Antibody mutations at the surface of a DUF4160 protein

The target is a DUF4160 domain-containing protein from Alphaproteobacteria: MPVIFRQDGFRFFFYSNEGSPLEPIHVHVRKGEGDAKFWLSPVGLAASDGFDARTLRQLEKIVQDRATFIERAWHEHFG

The starting binder is an antibody Fv: VH: QITLKESGPTLVKPTQTLTLTCTFSGFSLATDVSADSWIRQPPGKALEWLALITYLDKKVNNPSLKSRLTVTKDTSKNQVVLTMTNMDPVDTATYYCARFKGLGGLAYWGQGTLVTVSS VL: DIQMTQSPSSLSTSVGDRVTITCRASQGIDIALAWYQQKPGKAPKLLIYEASKLQSGVASRFSGSGSGTDFTFTISSLQPEDVATYFCQQGLPDPLTFGQGTKLEIK

Computed backbone of the complex, before any changes:
Amino acid sequence: MPVIFRQDGFRFFFYSNEGSPLEPIHVHVRKGEGDAKFWLSPVGLAASDGFDARTLRQLEKIVQDRATFIERAWHEHFG
Amino acid sequence: QITLKESGPTLVKPTQTLTLTCTFSGFSLATDVSADSWIRQPPGKALEWLALITYLDKKVNNPSLKSRLTVTKDTSKNQVVLTMTNMDPVDTATYYCARFKGLGGLAYWGQGTLVTVSS
Amino acid sequence: DIQMTQSPSSLSTSVGDRVTITCRASQGIDIALAWYQQKPGKAPKLLIYEASKLQSGVASRFSGSGSGTDFTFTISSLQPEDVATYFCQQGLPDPLTFGQGTKLEIK
């Protein structure tokens, strides 16, 4: 699973077989036991486990600020 | 051969709206997946990023100029267009369009166009 | 916004010398850092992307390293054609930001 960037101890990544079948662009986030999934179009929380609400708001802003990078990474990885 | 070319007025009066067009050759905006940026450089000064538009039409403006900038894409003409309102002499700069190659940075640049803002 | 600070702002050295330019990001940007060369009157030219990857067609004397906040650009043996301004650019969070540039001259 390729990590596309790291921020504040969080790892942002794609699973290698996502995007088949066609799924809306998204990114996974992990730190410790916590994980989350965010959609990109528009940015919004899809699922989470082990993160509190303050952390999820922080992660949403990180994803929003990096959304154009994440889109480029998605296309580079999945075509 | 991928090329980018900026076009638009070279002289603009204060308060007027600037419209610049970037025309792409050697590929199709409709099918070639990447992202495009506008960047400016005042004479003798640093580069400043203005705006970015992605393949999926996500648009981001430099927040210091946000309300003044609009970026759009016209895939039928193979063009990206920048509109900047309320021009001021401090906006005098060479304006570039540039295109990412994947995650690799801005690999393709136009030659730039000098826009002078004066009375 | 992430501020990119380059050092030095200008540099004068001799043909054959090793040149080192640094770039510091005000926040972590992982490896999302590019280096550009710009000659007077010309558009910037991409040299290095993802901190250390050499762009196609770029001479092997150019290299880059670093991650997080601290990045280094190196010319292993300065050539006369390398007289230019060099700058870094972060590409992770929007807005994309550039360093102020380093003007490189030959003594």

The site centres on a target helix carrying Thr68, Phe69, Glu71, Arg72 and His75, beside a strand carrying Phe5. Antibody residues are marked HC (heavy chain) or LC (light chain) and numbered sequentially along each; unmarked residues are the target's. All structures and binding changes come from computer modelling, not measurement. Each candidate is compared with the template, the best design so far.

What does LC D94R do to predicted affinity? It lowers it sharply. In CDR-L3, LC Asp94 hydrogen-bonds to Thr68 and pairs its backbone with that of Asp65. Arginine is longer and oppositely charged, so it probably cannot keep the Thr68 bond, though the candidate has no reliable structure to show this.

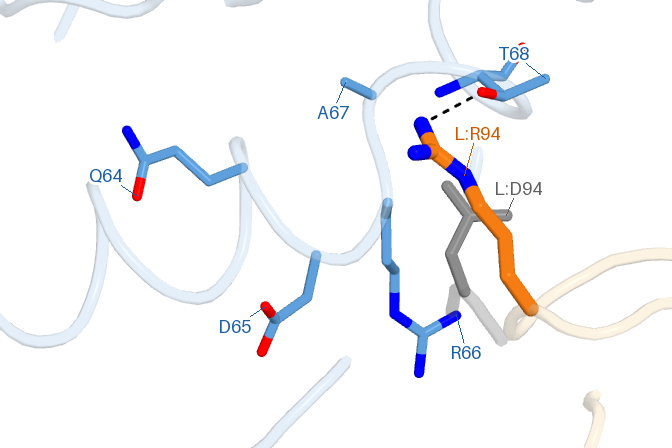
LC D94R near Asp65 and Thr68, with the old side chain gray, the new one orange and target residues blue. These views use one predicted model apiece and draw its polar contacts as dashes; the discussion ignores those that don't recur across predictions.

Is the LC L92F candidate predicted to bind more tightly than the template? No, far less tightly. LC Leu92 nestles among Phe5, Arg66 and Phe69, where strand meets helix. A rigid ring may fit that junction poorly, but its placement is uncertain.

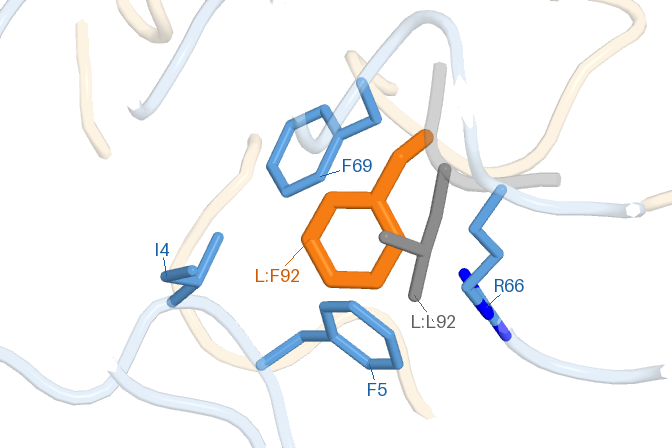
LC L92F beside Phe5, Arg66 and Phe69.

Does HC L103R weaken or strengthen modelled binding? It strengthens it greatly, and this candidate becomes the template. In CDR-H3, HC Leu103 lies against Phe69, Arg72 and Ala73. Arginine keeps those contacts and adds a salt bridge to Glu76. That pairing likely explains the gain, even though LC Glu50 now sits near the like charge of Glu76.

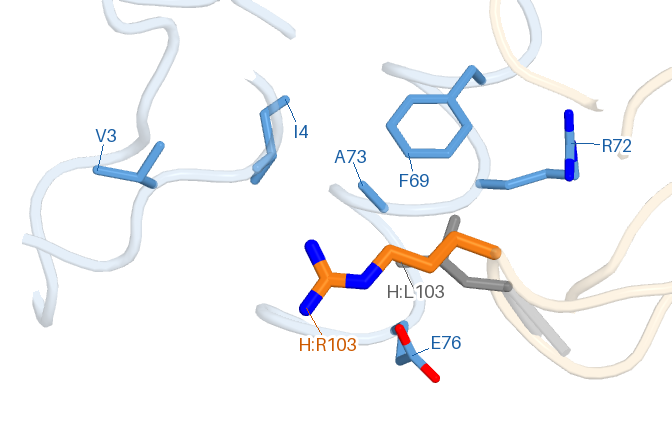
HC L103R with Phe69, Arg72, Ala73 and Glu76.

Would HC T54Y with LC G28L be expected to bind better or worse than the template? Much worse. HC Thr54, in CDR-H2, touches Thr68 and hydrogen-bonds to Glu71, while LC Gly28, in CDR-L1, only grazes Gln7. Tyrosine could crowd the helix, but no dependable complex emerges, and either mutation might be responsible.

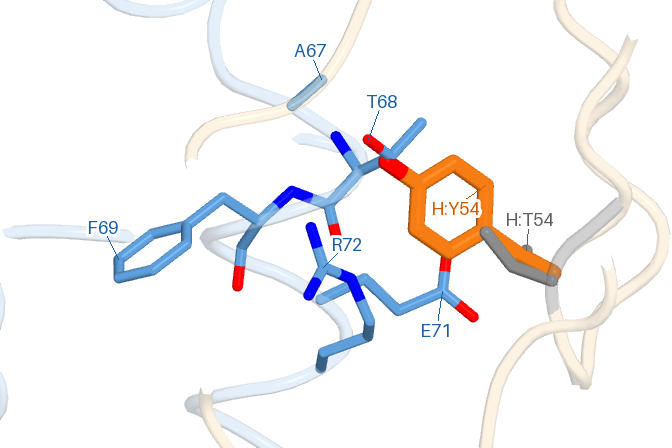
HC T54Y, overlaid on the template's pose, near Thr68 and Glu71.

What happens to predicted affinity with HC F100E? It falls steeply. HC Phe100, in CDR-H3, rests against Arg72. Glutamate might seem a natural partner for arginine, yet the model finds no convincing arrangement. The ring's broad nonpolar surface apparently matters more than an opposite charge.

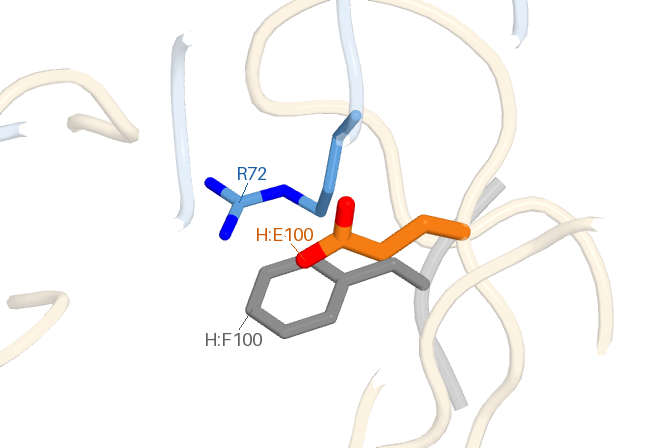
HC F100E next to Arg72.

Does HC F100T give tighter modelled binding than the template? No, much looser. Threonine is uncharged, but short and branched, and probably cannot cover Arg72 as phenylalanine does. Its contacts are uncertain, but the result suggests that charge was not glutamate's only problem.

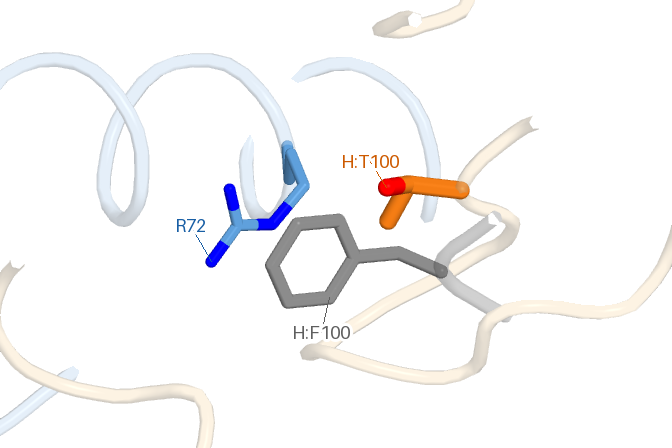
HC F100T next to Arg72.

Do HC Y55N and LC D94S together weaken or strengthen predicted binding? They weaken it severely. In the template, HC Tyr55 of CDR-H2 leans on His75, and LC Asp94 bonds to Thr68. Both replacements are smaller and may fall short of these partners. With no trustworthy structure and two changes at once, the cause stays open.

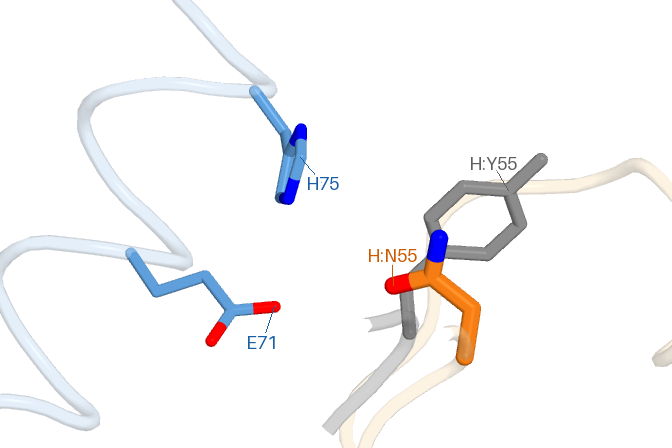
HC Y55N, overlaid on the template's pose, near Glu71 and His75.

Would HC L56R with LC D30M bind better or worse in the model? Far worse than the template. HC Leu56, in CDR-H2, contacts Glu71 and His75, and LC Asp30, in CDR-L1, touches Phe5. The pair makes the antibody more positive and lengthens side chains on both sides of the site. The complex cannot be placed reliably, so the contacts do not explain the loss.

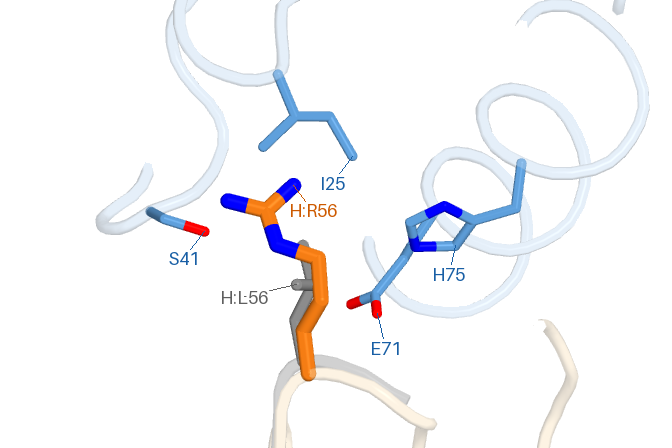
HC L56R, overlaid on the template's pose, with Ile25, Glu71 and His75.

What do HC R103T and LC G91R do to computed affinity? They reduce it greatly. Threonine cannot reproduce the salt bridge from HC Arg103 to Glu76. LC Gly91, in CDR-L3, bonds through its backbone to Arg72, so an arginine there could meet charge repulsion. Either effect is plausible, though the new geometry is unresolved.

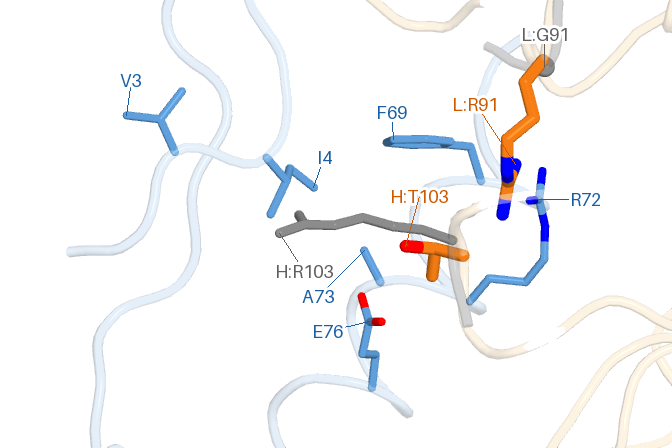
HC R103T and LC G91R, overlaid on the template's pose, with Phe69, Arg72 and Glu76.

Is HC V33P predicted to bind more tightly than the template? Yes, and it is carried forward. Proline touches His75 from CDR-H1 just as valine does. Elsewhere, LC Glu50 no longer sits close to Glu76. A stiffer loop or relief of that repulsion may account for the gain.

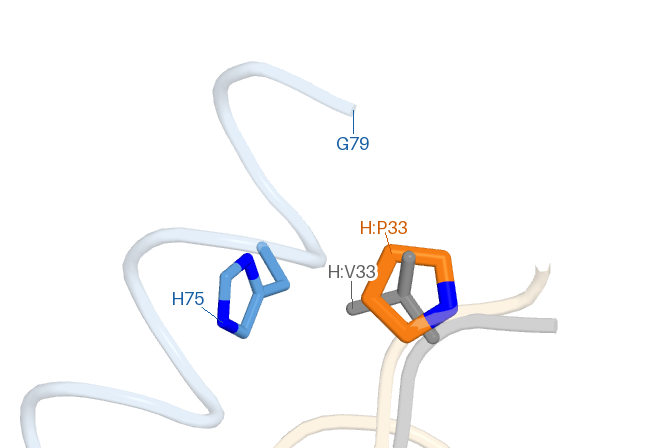
HC V33P near His75 and Gly79.

Do HC A35L and HC G102A weaken or strengthen modelled binding? They weaken it drastically. HC Ala35, in CDR-H1, sits against Arg72, and the backbone of HC Gly102, in CDR-H3, hydrogen-bonds to the same residue. Added bulk may leave Arg72 too little room, but the model settles on no clear complex, and neither mutation is isolated.

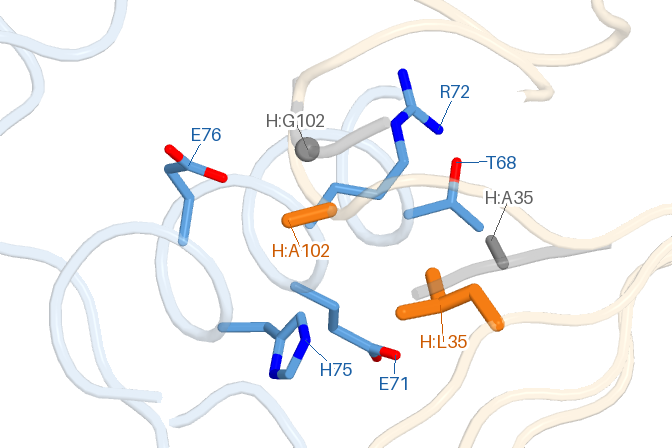
HC A35L and HC G102A with Glu71, Arg72, His75 and Glu76.

Would LC A32Y with LC G91Y be expected to bind better or worse? Better, and both join the template. LC Ala32, in CDR-L1, only brushes Phe69, whereas LC Tyr32 lies against Ile4, Phe5 and Phe69 and hydrogen-bonds to the Ile4 backbone. LC Tyr91 keeps glycine's backbone bond to Arg72 and adds contact with Phe69. New hydrogen bonds also link the HC Tyr55 backbone to Glu71, and LC Asp30 to the Arg6 backbone. The rings seem to fill space over a hydrophobic patch, although their separate contributions are unknown.

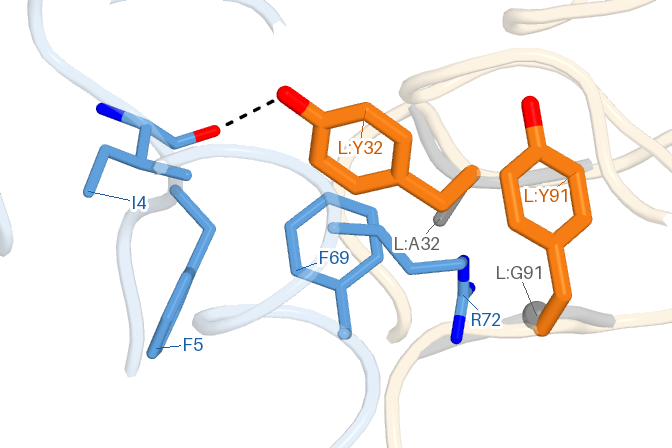
LC A32Y and LC G91Y with Ile4, Phe5, Phe69 and Arg72.

How does HC G102S affect predicted affinity? It leaves it about the same, so the template keeps glycine. HC Gly102 now makes only glancing contact with Arg72 and Glu76. Serine rests against Glu76, suggesting room for a small side chain but little benefit from one.

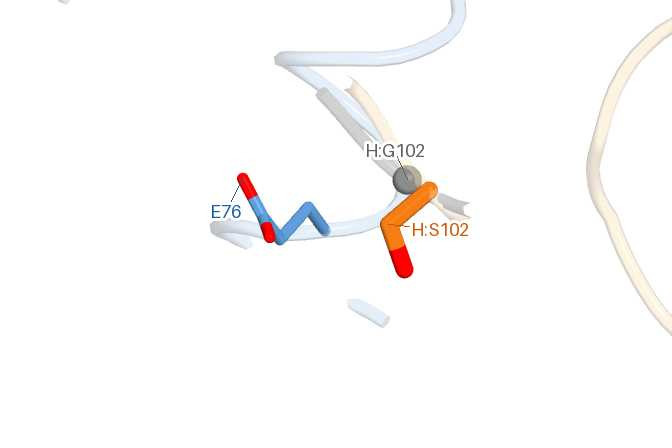
HC G102S beside Glu76.

Does HC L56R alone give tighter computed binding than the template? No, about equally tight, and leucine stays. Arginine preserves the backbone bond to Glu71 and the contacts with Glu71 and His75. It also reaches Ile25, but forms no salt bridge. This casts suspicion on LC D30M in the earlier pair, though the template has changed since.

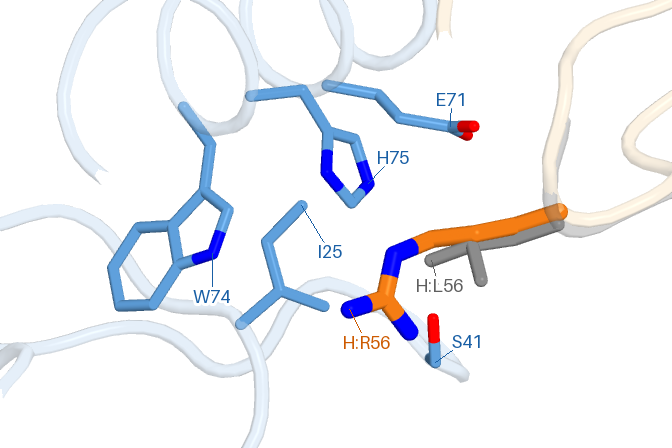
HC L56R with Ile25, Glu71 and His75.

On this template, does LC L92F weaken or strengthen predicted binding? It weakens it, less severely than before. Phenylalanine touches Phe5, Arg66 and Phe69 as leucine does, but LC Tyr32 loses contact with Ile4 and Phe5. The larger ring appears to fit at its neighbour's expense.

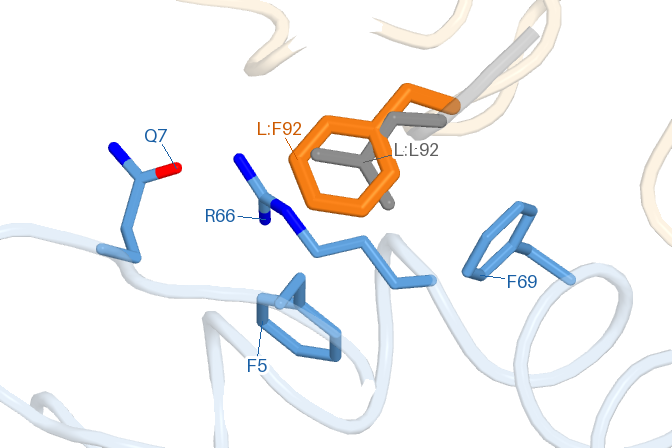
LC L92F with Phe5, Gln7, Arg66 and Phe69.

Would HC Y55S with HC F100M bind better or worse in the model? Neither; it is about level, and the template stands. HC Ser55 only skims Glu71 and His75, giving up tyrosine's backbone bond and packing. HC Met100 keeps the contact with Arg72. A long nonpolar chain may substitute for the ring where glutamate and threonine do not, although the two mutations could be offsetting each other.

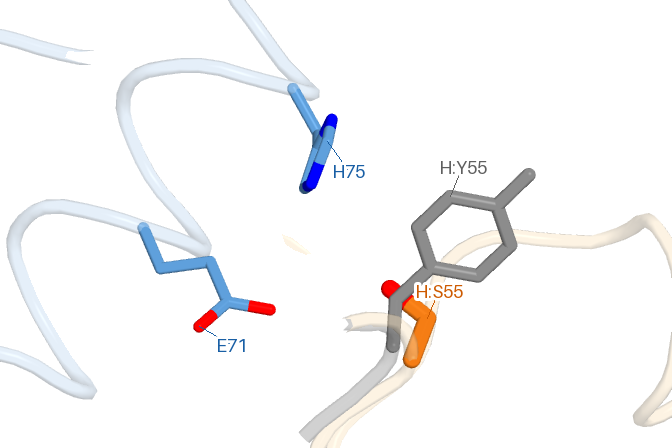
HC Y55S near Glu71 and His75.

Which candidate ranks best overall? The one combining HC L103R, HC V33P, LC A32Y and LC G91Y, which has a confidently modelled interface and far better predicted binding than the start: VH: QITLKESGPTLVKPTQTLTLTCTFSGFSLATDPSADSWIRQPPGKALEWLALITYLDKKVNNPSLKSRLTVTKDTSKNQVVLTMTNMDPVDTATYYCARFKGRGGLAYWGQGTLVTVSS VL: DIQMTQSPSSLSTSVGDRVTITCRASQGIDIYLAWYQQKPGKAPKLLIYEASKLQSGVASRFSGSGSGTDFTFTISSLQPEDVATYFCQQYLPDPLTFGQGTKLEIK

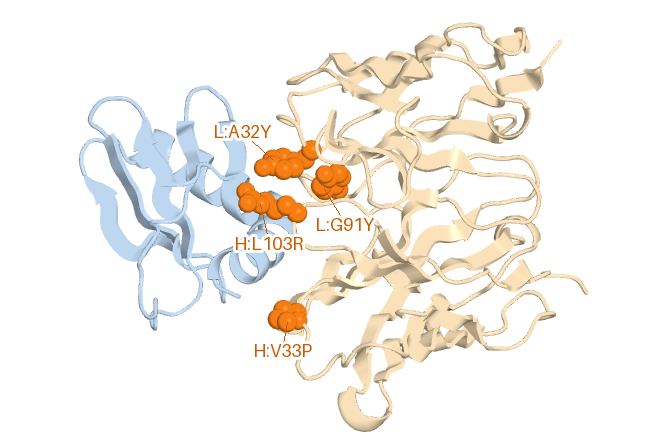
The final complex, with the target pale blue, the antibody pale orange and side chains that differ from the start as orange spheres.

What does this target want from a binder? Along the helix, the predictions favor arginine at HC 103, long enough to lie across Phe69 and Ala73 and pair with Glu76. They also favor proline at HC 33 beside His75, and a sizeable nonpolar residue at HC 100 against Arg72. Over Ile4, Phe5 and Phe69, they favor tyrosines at LC 32 and LC 91, taken together, with leucine at LC 92. The short hydrogen-bonding residues LC Asp94 and HC Thr54 appear worth keeping for Thr68 and Glu71, while HC 55, HC 56 and HC 102 allow some variation.

The predictions disfavor arginine at LC 94, phenylalanine at LC 92, and glutamate or threonine at HC 100. Extra bulk at HC 35 or HC 54, arginine at LC 91 and methionine at LC 30 also look risky, though that evidence comes only from paired mutations.